Substitutions in a minibinder against a conserved PUA-domain protein

The target was a conserved protein with a predicted RNA-binding PUA domain from Candidatus Methanosuratincola.

Target sequence: MLIKKRHPVSTKEIKEILERASRIAPKLPETIDKKKGLEVVELDSGEKVYLQEKRPVLIELEGKLMPALTASEGVLSEIPRIVVDMGAVPYICNGADVMAPGIRSVPEGVKPGDVVAVADERHNKVLAVGVLAMERERILNREKGKAVKNVHHVGDEIWKNMLKI

Starting binder sequence: MRRLFERAKRYFKRFERRFKNDRQRRLYRRLFYIFLYYVEDFDDPGDDDVTDEEFRELFRLFEQFFKQLRRELRQ

Folding the sequences together gives this model.
């Protein structure tokens, strides 16, 4: 991951981010202390990573705001959860998108463009956060193709807090 | 490192001897990170019992992951 820019986030923008975060997960704004300020890092791959005291707290890709995986279970449990078979775990944690045949469970009411968490079927560990890319009905019909765009996963540089400037 | 962590390292070191190239070593290190992520909950305070069977089950799961990916890397 290569950093294109890094700069402080304005007070006005922090307020807007908190409002957007509350719509994603009601507890997500609690992870952000606006008195401490935020920085944003823009990656050459297109992601924005929001840092508080040099720690990732939020990620944004193409206007979709989501928690970093360092978020509490309370925060992560507030976003829709896609459950995958155990065979998918090493691929997802290597950055692969989630393919529909690997999915065991899709919650009702989700639609393409929604921010989702990806968790394993056996231990319920959250492996990634991303963006739903396929209609729920097509996933349930086991159609081939990308179901979730993998934005941020266990073992990536964001998760390890090893971003280079 | 915690005691369960040291047990995991010993089991992963035995599997490491099956490496054939740098690509497999990188895959193994990534699988090790995943394994550590999964085992961290077994050492939670107040957890009465982290059984040897649960530990071995997780280890076998990650051996299966490695074998599957190793087969694909031969391509």
């Amino acid at each position: 991951m290569l950093i294109k820019k890094r700069h402080p986030v304005s007070t006005k923008e922090i307020k807007e981010i908190l409002e957007r975060a509350s719509r994603i997960a009601p507890k997500l704004p609690e992870t952000i202390d606006k008195k401490k300020g935020l920085e944003v890092v823009e990656l050459d791959s297109g992601e924005k990573v929001y840092l508080q005291e040099k720690r990732p707290v939020l990620i944004e890709l193409e206007g979709k705001l989501m928690p970093a995986l360092t978020a509490s279970e309370g925060v992560l449990s507030e976003i829709p959860r896609i459950v995958v078979d155990m065979g998918a775990v090493p691929y997802i944690c290597n950055g692969a998108d989630v393919m529909a045949p690997g999915i065991r469970s899709v919650p009702e009411g989700v639609k393409p463009g929604d921010v989702v968490a990806v968790a394993d079927e056996r231990h319920n560990k959250v492996l990634a956060v991303g963006v739903l890319a396929m209609e729920r009905e097509r996933i349930l019909n086991r159609e081939k193709g990308k179901a979730v765009k993998n934005v941020h996963h266990v073992g990536d540089e964001i998760w390890k807090n090893m971003l280079k400037i | 490192m915690r005691r369960l962590f040291e047990r995991a390292k010993r089991y992963f070191k035995r599997f490491e001897r099956r490496f054939k190239n740098d690509r497999q070593r990188r895959l193994y290190r990534r699988l090790f990170y995943i394994f550590l992520y999964y085992v961290e909950d077994f050492d939670d305070p107040g957890d009465d019992d982290v059984t040897d069977e649960e530990f071995r089950e997780l280890f076998r799961l990650f051996e299966q992951f490695f074998k599957q990916l190793r087969r694909e890397l031969r391509q």

All structures and binding changes described here were predicted by a computational model rather than observed.

Design 1. Y37N+L61K+F65H had an unfavorable predicted effect on binding. It replaced aromatic and aliphatic side chains in binder helices 2 and 3 with more polar ones. Neither this variant nor the starting binder could be placed reliably on the target, so contacts could not explain the decline. The starting binder remained the current lead.

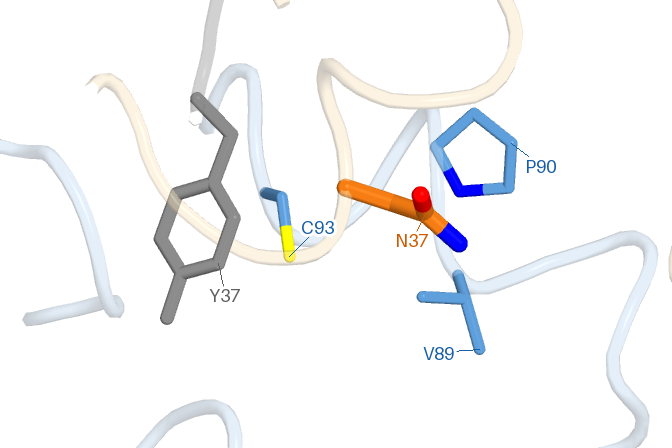
Y37N near target Val89, Pro90 and Cys93, with the old binder overlaid on the new pose (old side chain gray, new orange, target residues blue). In every panel, a dashed line is a polar contact in that particular model; the description keeps to bonds found in a majority of the models.

Design 2. Y38L+Q68L was predicted to bind more weakly than the current lead. Leucine removed hydrogen-bonding groups from helices 2 and 3, but the binding geometry remained uncertain, and the pair was dropped.

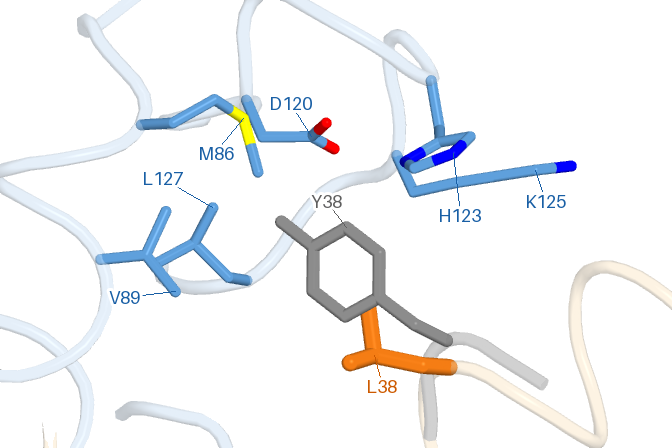
Y38L with target Met86, Val89, Asp120, His123, Lys125 and Leu127.

Design 3. Introducing Y38D+L58Y+F65Y lowered predicted binding. An acid replaced a ring in helix 2, and helix 3 gained hydroxyl groups. No dependable pose emerged, and the substitutions were not kept.

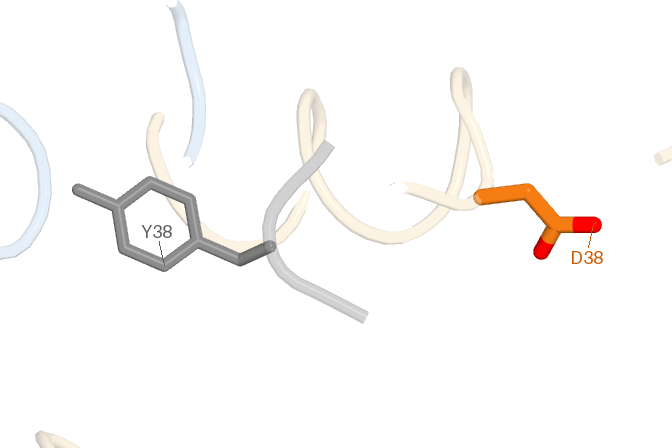
Y38D, with the old binder overlaid on the new pose and no target residue close enough to draw.

Design 4. Under R30E+Y37E+L58M, modelled affinity went down. Helix 2 became more acidic and helix 3 gained a flexible methionine, but the binder still had no clear placement. The current lead was unchanged.

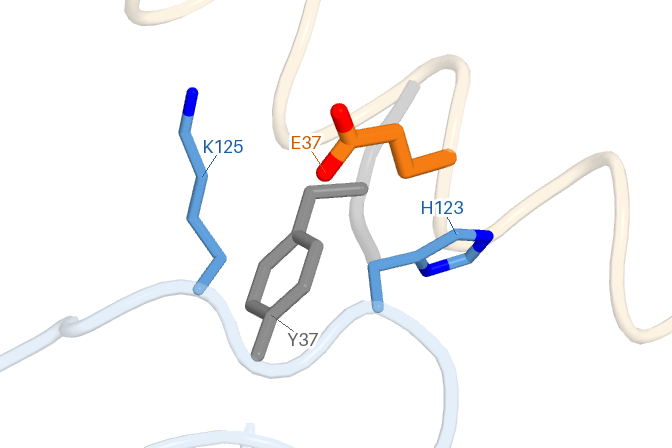
Y37E near target His123 and Lys125, with the old binder overlaid on the new pose.

Design 5. Given Y37S+E57Q+E72F, the model expected diminished binding. The set removed a ring from helix 2 and acidic groups from helix 3. Its contacts could not be resolved, and it was discarded.

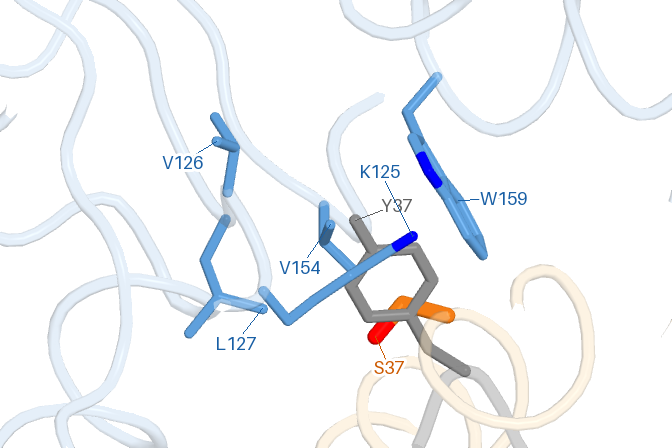
Y37S with target Lys125, Val126, Leu127, Val154 and Trp159.

Design 6. Y37L+Y38V+L58E produced looser predicted binding than the current lead. The adjacent helix 2 tyrosines became smaller aliphatic residues, and helix 3 gained a charge. The pose again was uncertain, and the set was rejected.

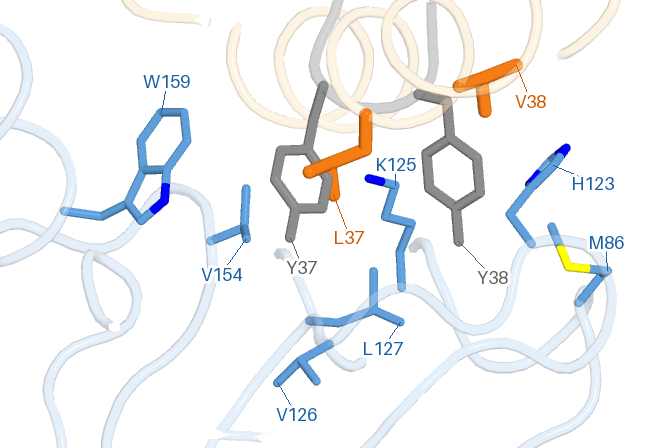
Y37L and Y38V with target residues including Lys125, Leu127, Val154 and Trp159.

Design 7. The computed effect of Y37D+E40D on binding was unfavorable. Both helix 2 positions received aspartate, which is short and a poor helix former, although no trustworthy pose was available to suggest a cause. The pair was dropped.

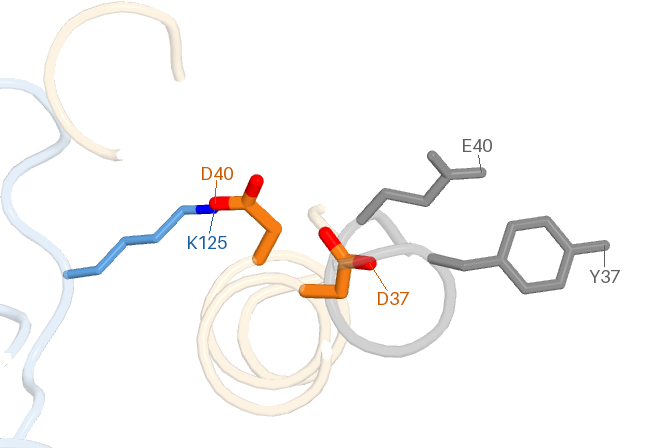
Y37D and E40D near target Lys125, with the old binder overlaid on the new pose.

Design 8. Against the current lead, Y37E+D41E was predicted to be weaker. Glutamate in helix 2 and the following loop gave no settled pose, and was not retained. Every design lacking binder Tyr37 had fared worse, suggesting that the ring mattered, though it was never replaced alone.

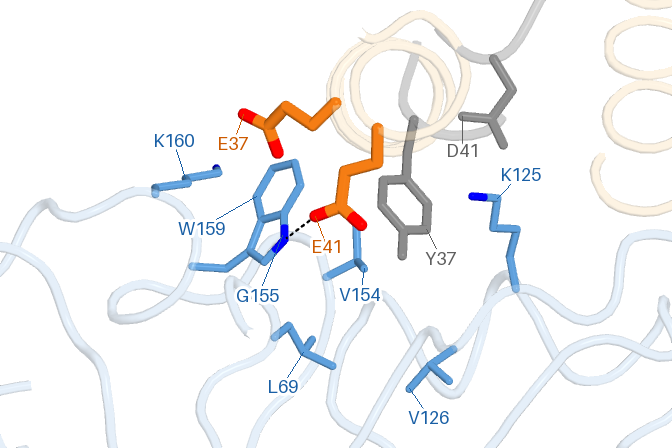
Y37E and D41E with target residues including Lys125, Val126, Val154 and Trp159.

Design 9. Introducing R30L+E54N raised predicted binding. The binder now adopted a well-defined pose. Its Leu30, in helix 2, rested against target Cys93, Asn94 and Gly155, while its Asn54, in helix 3, grazed target Arg122 and His123. An uncharged side chain plausibly suited the neutral patch around position 30 better than arginine, but the two contributions were not separated. This design became the current lead.

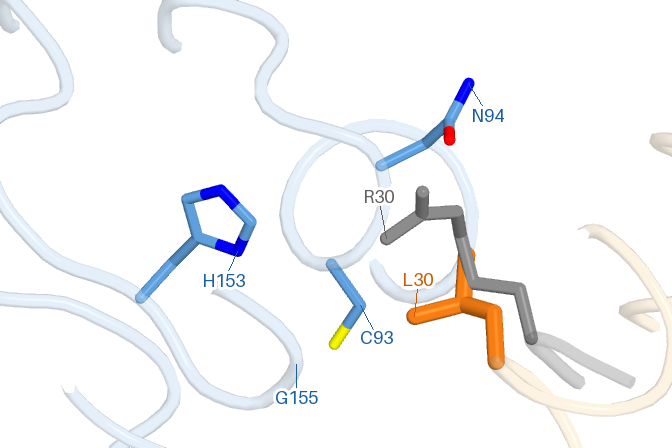
R30L with target Cys93, Asn94, His153 and Gly155.

Design 10. Under R29E, predicted affinity held about steady. Neither side chain at this helix 2 position made lasting contact with the target. Elsewhere, binder Glu40 gained a salt bridge to target Lys125, and binder Phe65 met target Met86 and Val89. Binder Ile34, Glu57 and Phe62 lost packing against target Val154, Arg122 and Pro90, respectively. These changes may have offset one another, and the current lead was retained.

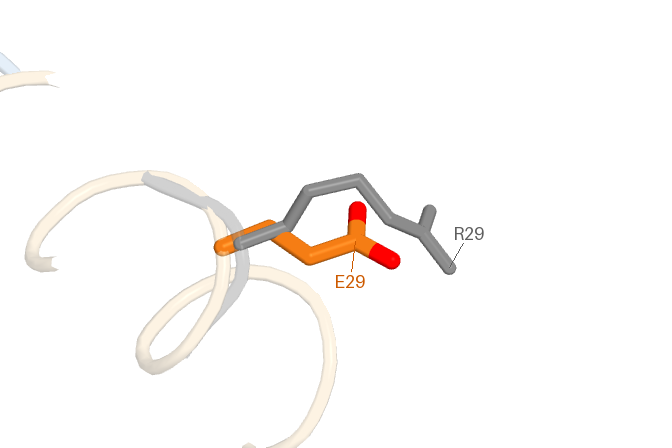
R29E, with no target residue close enough to draw.

Design 11. Given L30A+N54S+Q68R, the model expected essentially unaltered binding. Binder Ala30 gave up leucine's packing and only brushed target Gly155. In helix 3, Ser54 and Arg68 turned marginal contacts into hydrogen bonds with target His123 and Tyr91, respectively. Binder Tyr33, Tyr37 and Glu57 also lost packing against target Leu163, Val126 and Arg122, respectively. Polar gains apparently balanced the lost surface, and the set was not adopted.

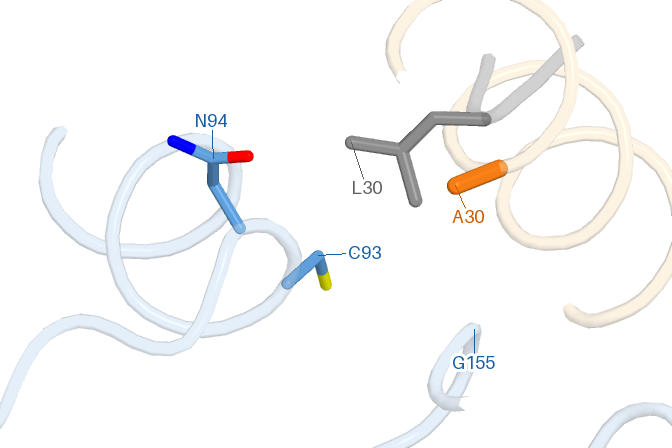
L30A with target Cys93, Asn94 and Gly155.

Design 12. L30A+I34L+F62A produced far looser predicted binding than the current lead. The defined pose was lost. Previously, binder Ile34 in helix 2 had lain against target Cys93 and Val154, and binder Phe62 in helix 3 against target Pro90. Since Ala30 had been tolerated in design 11, reshaping position 34 or removing the ring at 62 seemed likelier causes, perhaps compounded by the smaller residue 30. The set was discarded.

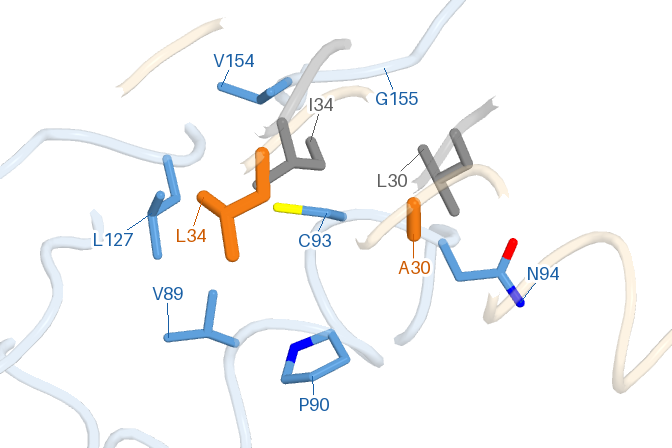
L30A and I34L with target residues including Cys93, Asn94, Val154 and Gly155.

Design 13. Y33L had a favorable predicted effect on binding. In helix 2, leucine kept the tyrosine's contacts with target Trp159 and Lys160 but no longer reached target Leu163. The pose shifted, pairing binder Glu40 with target Lys125 and bringing binder Phe65 against target Val89. Binder Ile34 left target Val154, and binder Glu57 lost its packing and salt bridge with target Arg122. The smaller hydrophobic side chain may have let the helix seat better beside the tryptophan. This single substitution gave the new current lead.

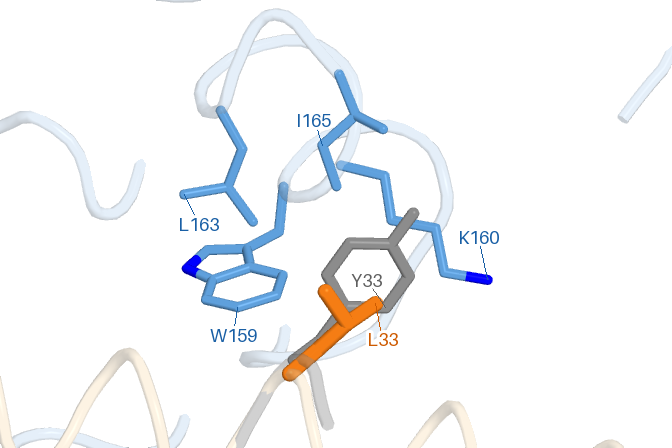
Y33L with target Trp159, Lys160, Leu163 and Ile165.

Design 14. Relative to the current lead, L27A+L30N+Y38M was predicted to be stronger. All three positions lay in helix 2, where residue 27 stayed clear of the target. Binder Asn30 left target Cys93 and Asn94 and nestled against target Gly155 and Lys160, hydrogen bonding to the glycine backbone and to the lysine. Binder Met38 gave up tyrosine's hydrogen bond to target Asp120 and its contact with His123, but kept packing against target Asp120, Lys125 and Leu127 and reached Val89.

The pose shifted again: binder Ile34 settled against target Val154 and Gly155, and binder Phe42 met target His123, while binder Phe65 left target Val89. An amide suited to exposed backbone and a flexible chain suited to a partly hydrophobic patch were both plausible sources of the gain. All three substitutions were carried forward.

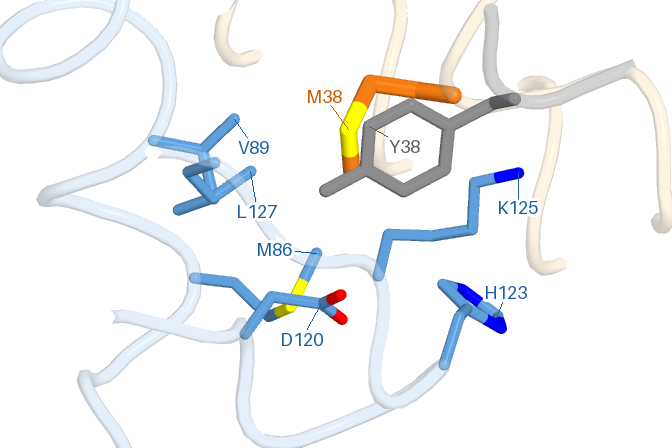
Y38M with target Met86, Val89, Asp120, His123, Lys125 and Leu127.

Design 15. Introducing F5Y+K20E+P45E raised modelled binding. Position 5 in helix 1 and loop positions 20 and 45 made no persistent target contact before or after, so contacts did not explain the gain. Added negative charge or altered loop conformation might have contributed. This design became the current lead.

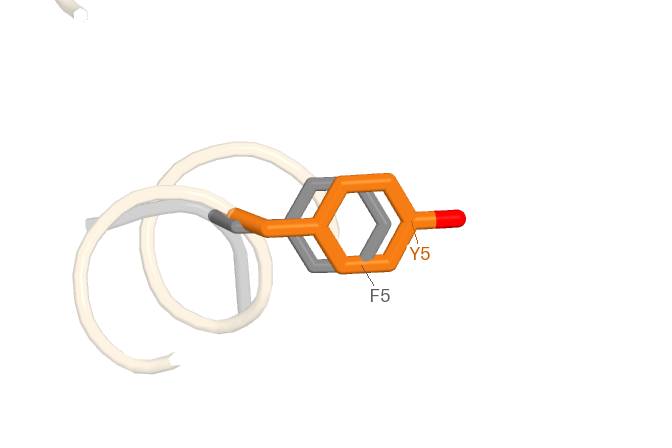
F5Y, with no target residue close enough to draw.

Design 16. Under K13E+R29E, predicted affinity went up. These charge reversals in helices 1 and 2 also lay outside the contact surface. Lowering the binder's positive charge may have eased repulsion within its helices or from the lysine-rich target. R29E alone had been neutral in design 10, but on a different background, so the gain could not be assigned to K13E. Both were kept.

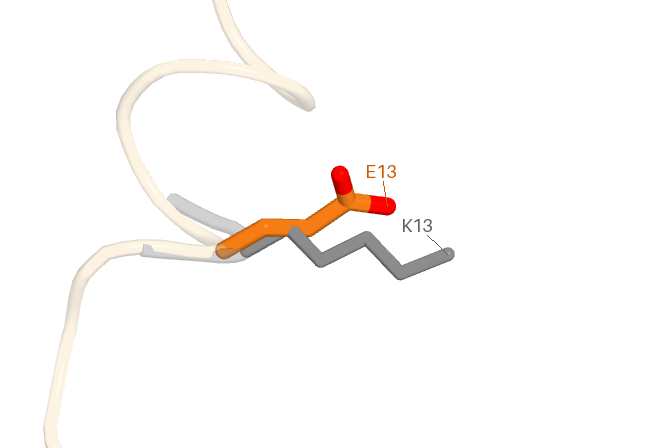
K13E, with no target residue close enough to draw.

Design 17. Given N30P+N54H+F62I, the model expected greatly diminished binding. The binder could no longer be placed reliably. Proline removed the amide that had bonded to target Gly155 and Lys160, and could have distorted helix 2. In helix 3, the substitutions altered side chains that had rested against target His123 (Asn54) and Val89 (Phe62). As in design 12, losing Phe62 accompanied a large decline, without being isolated. The set was rejected.

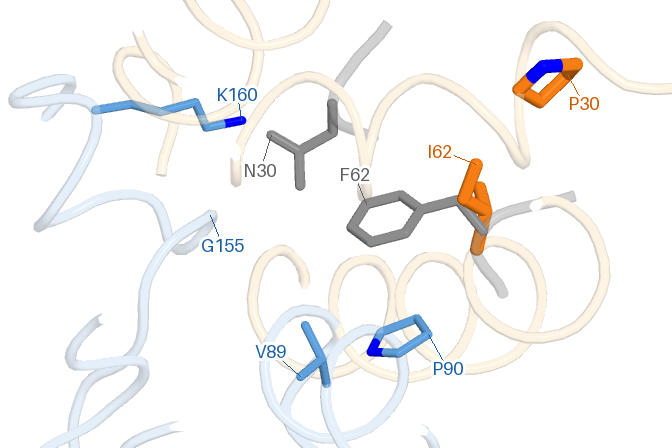
N30P and F62I near target Val89, Pro90, Gly155 and Lys160, with the variant overlaid on the earlier design's pose.

Design 16 was the best overall, with a well-defined modelled interface and far better predicted binding than the starting binder. It carried F5Y+K13E+K20E+L27A+R29E+R30N+Y33L+Y38M+P45E+E54N.

Final binder sequence: MRRLYERAKRYFERFERRFENDRQRRAYENLFLIFLYMVEDFDDEGDDDVTDENFRELFRLFEQFFKQLRRELRQ

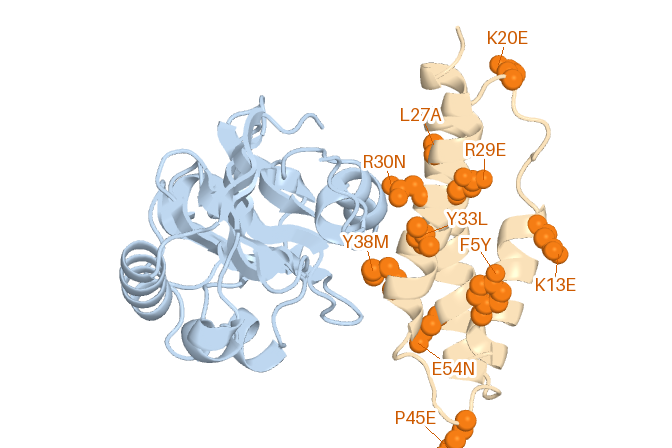
The final complex, with the target pale blue, the binder pale orange and side chains differing from the start as orange spheres.

The predictions favored a largely hydrophobic face on binder helix 2: leucine at 33 against target Trp159 and Lys160, isoleucine at 34 against target Cys93, Val154 and Gly155, and methionine at 38 against target Val89, Lys125 and Leu127. Binder Tyr37 combined packing against target Lys125, Val154 and Trp159 with hydrogen bonds to target Lys125 and the Val126 backbone. In helix 3, Leu61 and Phe62 covered target Met86 and Val89, respectively, and Phe65 covered target Pro90, Tyr91 and Asn94.

Around this core, the favored design placed asparagine at 30 to bond with target Gly155 and Lys160, acids at 40 and 41 to pair with target Lys125, and an acid at 57 for target Arg122. Binder Phe42 and Asn54 flanked target His123, and binder Gln68 bonded to target Tyr91. The predictions also leaned toward more acidic residues away from the interface. They argued against replacing Tyr37 or Phe62 and against proline at 30, although each of these was tested only alongside other substitutions.